# Nanobody edits against flagellar protein FliS

The target is flagellar protein FliS: MTGQLQRNRSVSKDTERRKAMNTMYDAVMKMEQLLGVYERLIDDLAGYMKENGIDYTNDDSVHPAIMLYSEAGRIYSRLLRTRKMEDLLRMEGEYNLMNGMVNEMKAGAWANLSGEDVSRKVM

The starting binder is a nanobody, numbered sequentially along its chain: EVQLVESGGGLVQPGGSLRLSCAASGRTFGTLFMGWYRQAPGKGRELVAGILWTGGTTGYADSVKGRFTISRDNAKNTLYLQMNSLRPEDTAVYYCAFYILLNPFNPNDTTWYWGQGTLVTVSS

The predicted pose of the binder on its target:
């Protein structure tokens, strides 16, 4: 009985160590994946602004592209300090929202409204 | 179904201040962006200040930077615009707008809600 209990504790420690290692590896891989998608999003926003003559050095501009570029940069900086899978998955959700907002901006939903676009009805 | 009601507009002298409020009622879960737009007579509606859902990013039109401040009280579901050093060219109807995600499982399922507007007149 004692030897089996000692052996069972040893197996449990090895199992917990392997699970911790796999969890850490999964978190590192997720973080690297998220860094990659945020880098592409930031580059895409910078390219969009360059193509459209938008000065993205205007830090506090209300232009949607500048606001999203700023926020993506802030999230990227936070991501570099994020280690828990739960938090990384939450930041993945934030990426999906950001990407959707970028698509809506490119479709003109956020454009600086002048002329007929301002008459858009709401209900 | 979201209703937005603006208040706080009025007549003010140049250099004066006003604070606009936008009270939101209904289902505001999933709000991604909140902004103040304005429309001067004979002009298009322009975005003057905005805040993202994180609260960490705010932005302003160049014409109002340093004079206007956008803020949100999450507990009251209310968006504010503090307008200082008002000028005659700030005269406009001011609208608040919320950009809302309707379905969290489809990030393209979004819509805009607008208030009815509140008139700000800056005149001697």
């Amino acid at each position: 009985m004692t030897g089996q209990l000692q052996r069972n504790r040893s197996v449990s420690k090895d199992t917990e160590r392997r699970k911790a290692m796999n969890t850490m590896y999964d978190a590192v891989m997720k973080m690297e994946q998220l860094l990659g998608v945020y880098e592409r999003l930031i580059d895409d926003l910078a390219g969009y602004m360059k193509e459209n003559g938008i000065d993205y050095t205007n830090d506090d501009s209300v232009h949607p592209a500048i606001m999203l570029y700023s926020e993506a940069g802030r999230i990227y900086s936070r991501l570099l300090r994020t280690r828990k899978m739960e938090d990384l998955l939450r930041m993945e959700g934030e990426y999906n929202l950001m990407n959707g907002m970028v698509n809506e901006m490119k479709a003109g939903a956020w454009a600086n409204l002048s002329g007929e676009d301002v008459s858009r009805k709401v209900m | 179904e979201v209703q937005l009601v603006e208040s706080g507009g009025g007549l003010v002298q140049p250099g004066g201040s006003l604070r606009l409020s936008c009270a939101a009622s209904g289902r505001t879960f999933g709000t991604l962006f909140m902004g103040w737009y304005r429309q001067a007579p004979g002009k298009g509606r322009e975005l003057v200040a905005g805040i993202l859902w994180t609260g960490g990013t705010t932005g302003y039109a160049d014409s109002v930077k340093g004079r206007f401040t956008i803020s949100r009280d999450n507990a009251k579901n209310t968006l504010y615009l503090q307008m200082n050093s008002l000028r005659p060219e700030d005269t406009a109807v001011y609208y608040c707008a919320f950009y809302i995600l309707l379905n969290p499982f489809n990030p393209n399922d979004t819509t805009w809600y607008w208030g009815q507007g509140t008139l700000v007149t800056v005149s001697s």

All structures are computed, and each effect comes from comparing predicted interfaces rather than from measurement.

Round 1. The starting binder, as the first reference, receives Phe29 to Asp in CDR1, and Leu101 to Ala, Phe105 to Asn and Thr111 to Arg in CDR3. Leu101 grazes target Leu97, and the other three make no lasting contact. If these edits are introduced, the predicted verdict for binding is essentially no change. Ala101 still grazes target Leu97, Arg111 reaches target Met123, and Asp29 and Asn105 remain unengaged. These side chains probably contribute little in this pose, and the edits are not kept.

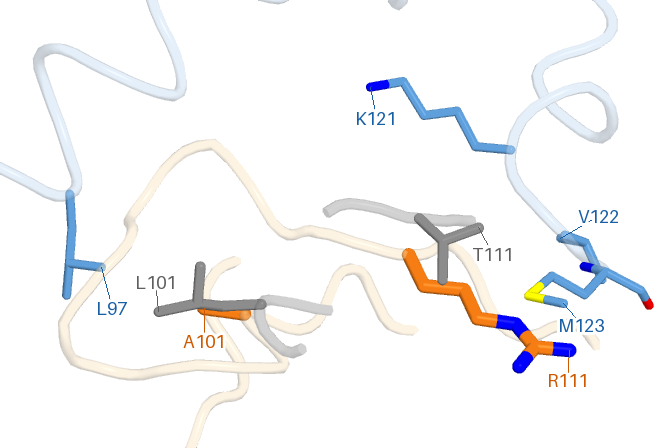
Binder edits Thr111 to Arg and Leu101 to Ala, with old side chains in gray, new ones in orange, and target Leu97, Lys121, Val122 and Met123 in blue. Each close-up shows one of several predicted models, with close polar atoms joined by dashes; the discussion ignores those that don't recur across predictions.

Round 2. The edits are Phe33 to Ile in CDR1, and Leu52 to His and Thr58 to Ala in CDR2. Phe33 rests on target Met67 and Trp110, Leu52 lies against target Met67 and Glu71, and Thr58 brushes the same methionine. Carrying these edits, the binder is predicted to be far weaker than the reference, which stays. No reliable complex emerges. A smaller side chain at 33 and a polar one at 52 may strip hydrophobic cover from target Met67, although neither edit is tested alone.

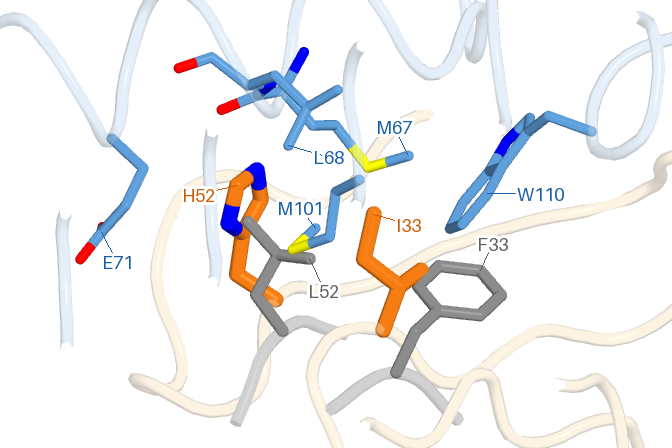
Binder edits Leu52 to His and Phe33 to Ile, with target Met67, Glu71, Met101 and Trp110.

Round 3. The single edit is Leu32 to Phe in CDR1, where the leucine sits against target Leu97 and Met101. What this edit does in the prediction is reduce binding, so it is dropped. The variant cannot be placed on the target with confidence. A rigid phenyl ring may fit this hydrophobic patch less well than leucine does, at least in the starting binder.

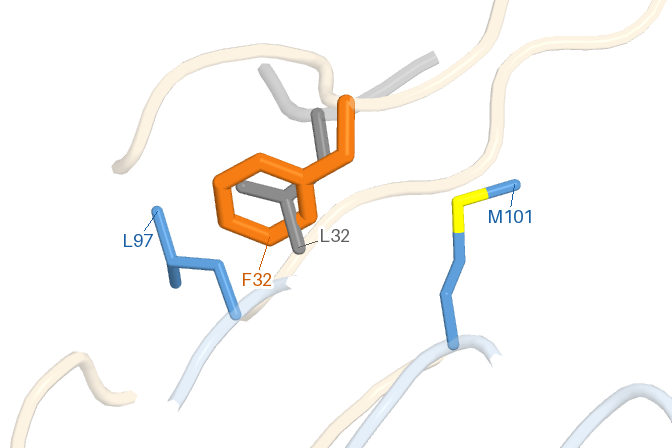
Binder edit Leu32 to Phe, with target Leu97 and Met101.

Round 4. This round combines Trp53 to Met, Gly56 to Lys and Thr57 to Arg in CDR2 with Tyr99 to Arg in CDR3. Trp53 contacts target Met98 and Met101, and Tyr99 also contacts the latter. Gly56 skims target Glu71 and Arg74, while Thr57 leans on target Met67 and hydrogen-bonds to target Glu71. The variant shows greatly reduced predicted binding and is set aside. Its position on the target is uncertain. Lost aromatic packing, a lost threonine hydrogen bond and added positive charge near target Arg74 are all possible causes.

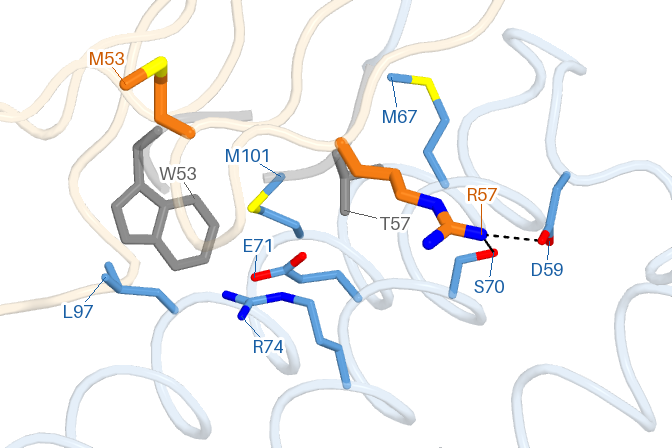
Binder edits Thr57 to Arg and Trp53 to Met, with target Met67, Glu71, Arg74 and Met101.

Round 5. Three edits fall in CDR2: Leu52 to Met, Gly55 to Ala and Thr58 to Ala. Leu52 contacts target Met67 and Glu71, Gly55 has no regular partner, and Thr58 just reaches target Met67. Together the edits likely favor complex formation, according to the prediction, and the variant becomes the reference. Met52 keeps the leucine's contacts and adds target Met101. The backbone of Ala55 hydrogen-bonds to target Glu71 and Arg74, and Ala58 lightly touches target Asp59, Asp60 and Met67. Binder Thr54 trades its earlier contacts with target Glu71 for a backbone hydrogen bond and settles against target Ile75 and Glu94, while binder Thr57 leaves target Met67. The flexible methionine may bridge two hydrophobic patches while alanine steadies the turn, but the credit cannot be divided among the edits.

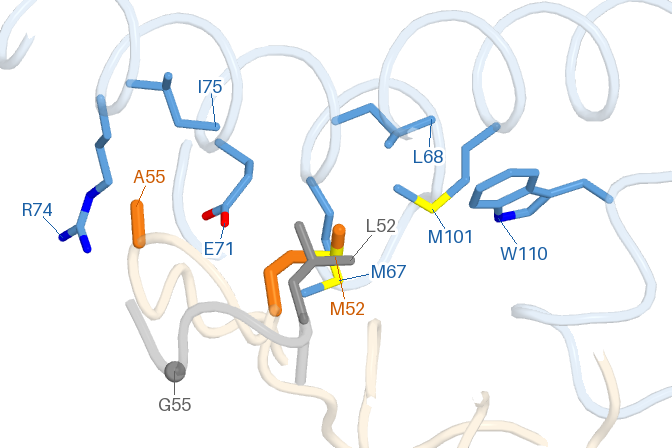
Binder edits Leu52 to Met and Gly55 to Ala, with target Met67, Glu71, Arg74, Ile75 and Met101.

Round 6. The edit is Gly59 to Glu in CDR2, where the glycine makes glancing contact with target Asp60, Ser61, Val62 and Met67. With Glu59 in place, the binder is expected to bind the target far worse, and glycine is retained. The prediction yields no trustworthy arrangement. The neighboring binder Tyr60 pairs backbone to backbone with target Asp60 and Val62, so a glutamate probably crowds this close approach and may also repel the aspartate.

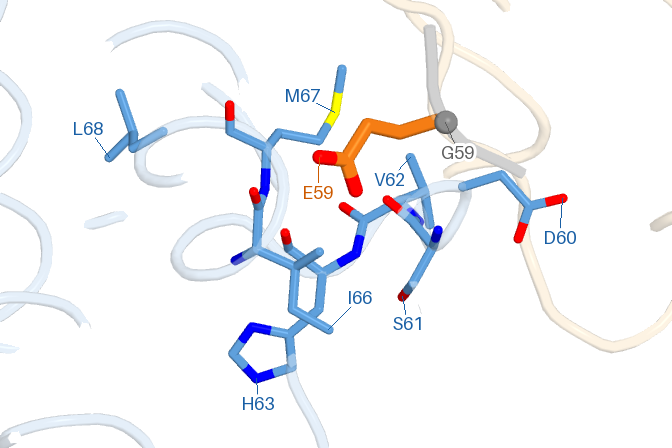
Binder edit Gly59 to Glu, overlaid on the reference pose, with target Asp60, Ser61, Val62 and Met67.

Round 7. Thr54 to Asp accompanies three reversions in CDR2: Met52 to Leu, Ala55 to Gly and Ala58 to Thr. Thr54 touches target Ile75 and Glu94 and bonds through its backbone to target Glu71; the other three hold the contacts described in round 5. If these edits are introduced, the computed verdict is a large impairment of binding, so the reference stands. No dependable structure results. Undoing round 5 presumably explains part of the loss, and an aspartate between target Glu71 and Glu94 may add charge repulsion.

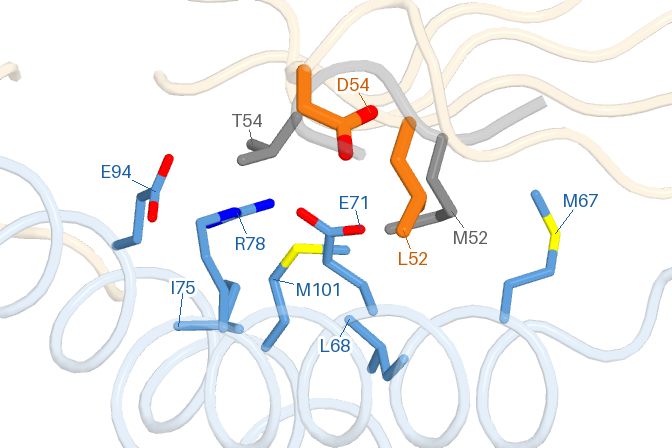
Binder edits Met52 to Leu and Thr54 to Asp, with target Met67, Glu71, Ile75, Glu94 and Met101.

Round 8. The single edit is Thr57 to Ile in CDR2. The threonine lies against target Glu71 and hydrogen-bonds to both its side chain and its backbone. Carrying Ile57, the binder is modelled as much weaker than the reference, and the edit is discarded. Its binding mode is unresolved. Isoleucine keeps the branched shape but is larger and has no hydroxyl, which suggests that this site needs a compact hydrogen-bonding side chain.

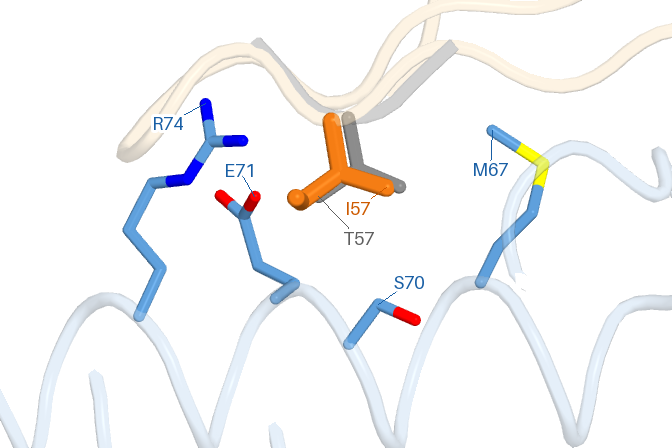
Binder edit Thr57 to Ile, with target Met67, Ser70, Glu71 and Arg74.

Round 9. The edits are Gly56 to Tyr and Gly59 to Tyr in CDR2, and Tyr99 to His in CDR3. Gly56 skims target Glu71 and Arg74, Gly59 borders the target loop from Asp60 to Val62, and Tyr99 in this reference hydrogen-bonds to target Glu104. Their predicted effect is to reduce binding sharply, and none is kept. The variant finds no well-defined position. Crowding at 59 would agree with round 6, though the other two edits may contribute.

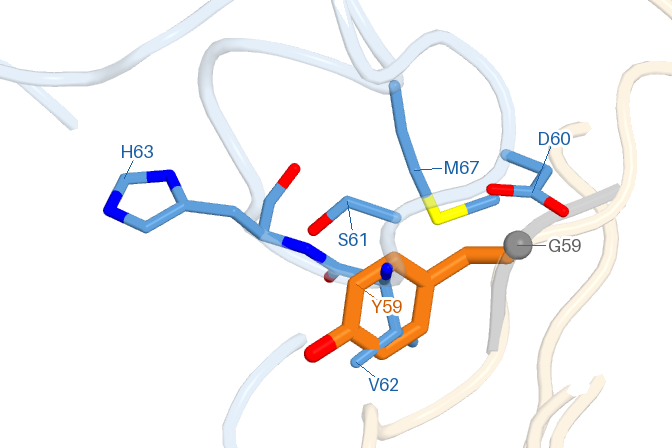
Binder edit Gly59 to Tyr, overlaid on the reference pose, with target Asp60, Ser61, Val62, His63 and Met67.

Round 10. Gly56 to Arg and Ala58 to Pro in CDR2 join Pro107 to Ser in CDR3. Gly56 lightly touches target Glu71 and Arg74, Ala58 brushes target Asp59, Asp60 and Met67, and Pro107 has no consistent contact. The variant shows much poorer computed binding, leaving the reference unchanged. Its contacts cannot be assigned reliably. Proline may distort the strand between binder Thr57 and Tyr60, and arginine may be unwelcome beside target Arg74.

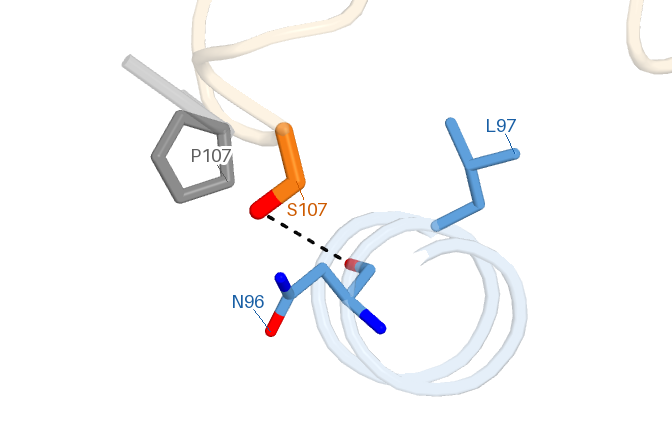
Binder edit Pro107 to Ser, with target Asn96 and Leu97.

Round 11. The edits are Phe33 to His in CDR1, and Tyr99 to Trp and Trp112 to Arg in CDR3. Phe33 covers target Met67, Tyr99 hydrogen-bonds to target Glu104, and Trp112 rests on target Leu113. The combination is predicted to strongly disfavor complex formation and is not adopted. No convincing pose is obtained. Polar side chains at two hydrophobic contacts, along with loss of the tyrosine hydroxyl, could account for the result.

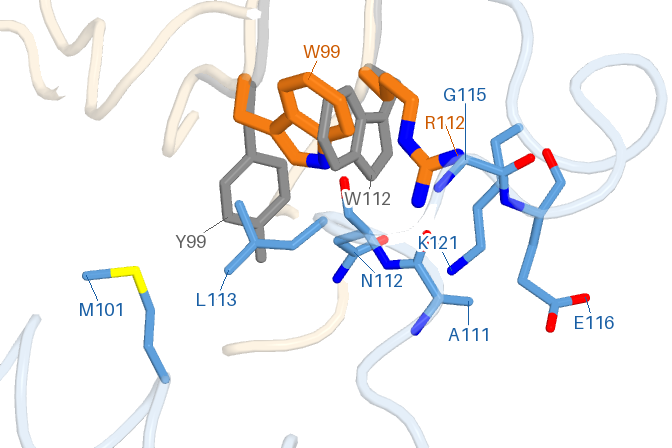
Binder edits Trp112 to Arg and Tyr99 to Trp, overlaid on the reference pose, with target Met101, Leu113, Glu116 and Lys121.

Round 12. The edit is Leu32 to Trp in CDR1, where the leucine still contacts target Leu97 and Met101. With Trp32 in place, the binder is expected to bind about as well as before, and the reference keeps leucine. Trp32 holds on to target Leu97 and exchanges target Met101 for Glu94. Meanwhile, binder Tyr99 gains contact with target Met101, and binder Pro107 with target Asn96. These gains may offset the loss. Size alone therefore seems not to explain round 3, although that round used a different reference.

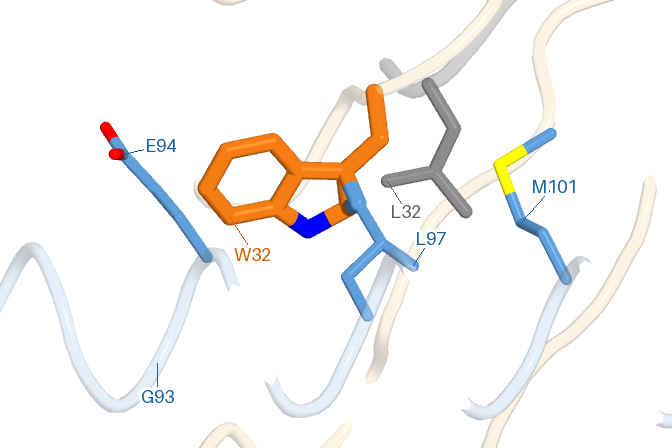
Binder edit Leu32 to Trp, with target Gly93, Glu94, Leu97 and Met101.

Round 13. The edit is Gly50 to Tyr at the start of CDR2, where the glycine only just meets target Val62 and Met67. If it is introduced, the predicted verdict for binding is severe impairment, so Gly50 stays. The two chains adopt no reliable arrangement. The absence of a side chain probably leaves room for those target residues, which a tyrosine ring would displace.

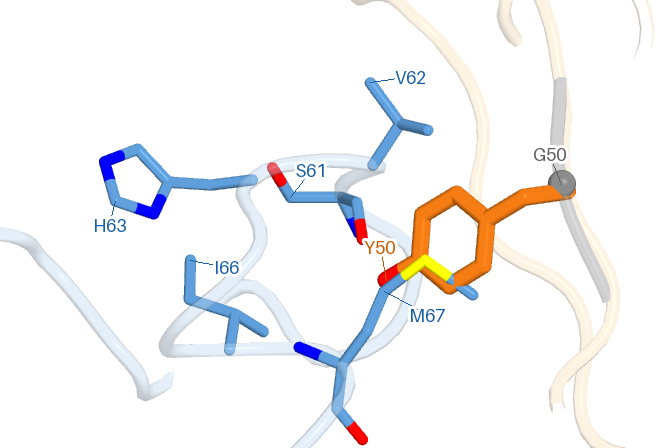
Binder edit Gly50 to Tyr, overlaid on the reference pose, with target Val62, His63, Ile66 and Met67.

Round 14. The edit is Leu101 to Asn in CDR3, where the leucine now lies against target Leu97. Carrying Asn101, the binder is predicted to be stronger than the reference and replaces it. The asparagine lies against target Leu97 too, so the contacts do not explain the gain. Together with the alanine tolerated in round 1, this suggests that the position does not need a large hydrophobic side chain.

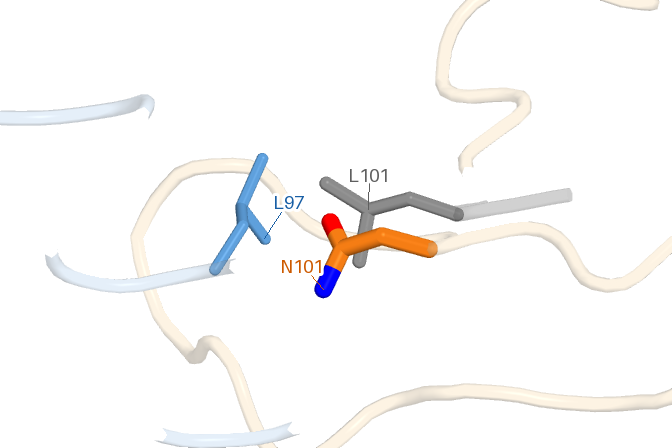
Binder edit Leu101 to Asn, with target Leu97.

Round 15. The edits are Leu32 to Met in CDR1, and Pro107 to Val, Thr110 to Asn and Thr111 to Glu in CDR3. Leu32 contacts target Leu97 and Met101, and Pro107 now rests on target Asn96 and Leu97. Both threonines graze target Ser119, and Thr110 also brushes target Lys121. What these edits do in the prediction is boost binding, and all four are carried forward. Met32 and Val107 keep their predecessors' partners, and Glu111 makes no lasting contact. Asn110 hydrogen-bonds to target Glu104, against which binder Tyr99 now also packs. Fuller engagement of that glutamate is a plausible reason, though no edit is isolated.

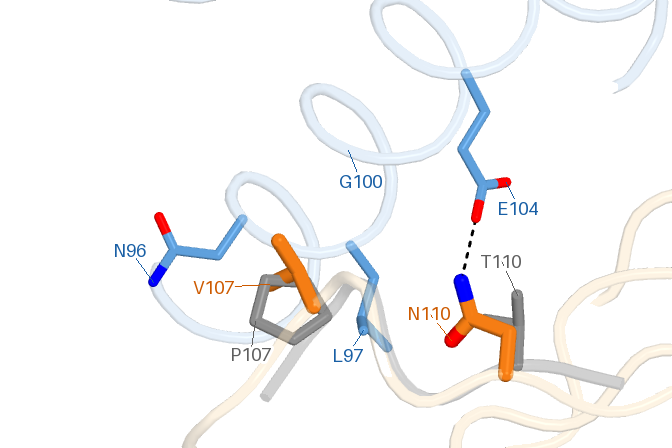
Binder edits Pro107 to Val and Thr110 to Asn, with target Asn96, Leu97, Gly100 and Glu104.

The best design combines the edits of rounds 5, 14 and 15, has a confidently modelled interface, and is predicted to bind far better than the starting binder: EVQLVESGGGLVQPGGSLRLSCAASGRTFGTMFMGWYRQAPGKGRELVAGIMWTAGTAGYADSVKGRFTISRDNAKNTLYLQMNSLRPEDTAVYYCAFYINLNPFNVNDNEWYWGQGTLVTVSS

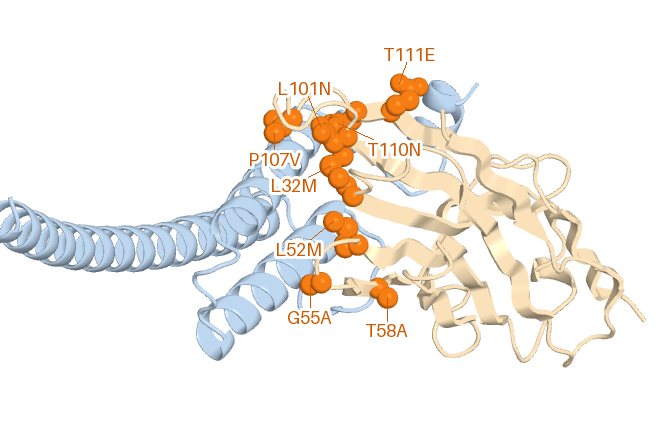
The whole final complex, with the target in pale blue, the binder in pale orange and the side chains that differ from the start as orange spheres.

The predictions favor a binder that covers target Met67, Leu97 and Met101 with hydrophobic side chains: phenylalanine at 33, methionine at 52, and leucine or methionine at 32, where tryptophan is also tolerated. Beside this patch, they favor small CDR2 residues that hydrogen-bond to the target helix bearing Glu71 and Arg74. Binder Thr54 and Ala55 do so through their backbones, and Thr57 also appears to need its hydroxyl. Glycine is favored at binder positions 50 and 59, probably because it lets the target loop around Val62 approach and pair with binder Tyr60.

In CDR3, the favored design has asparagine at 101, valine at 107 beside target Leu97, and the hydrogen-bond donors Tyr99 and Asn110 facing target Glu104. Binder Tyr37, Leu47, Trp112 and Trp114 supply hydrophobic surface for target Val62, Leu113 and Val118, and binder Lys65 forms a salt bridge with target Asp60, although none of these five is tested alone.

The predictions argue most directly against large side chains at binder positions 50 and 59, isoleucine at 57 and, in the starting binder, phenylalanine at 32. With less certainty, because the edits come in groups, they also disfavor histidine at 33 or 52, aspartate at 54, bulky residues at 56, proline at 58, and replacement of binder Trp53, Tyr99 or Trp112.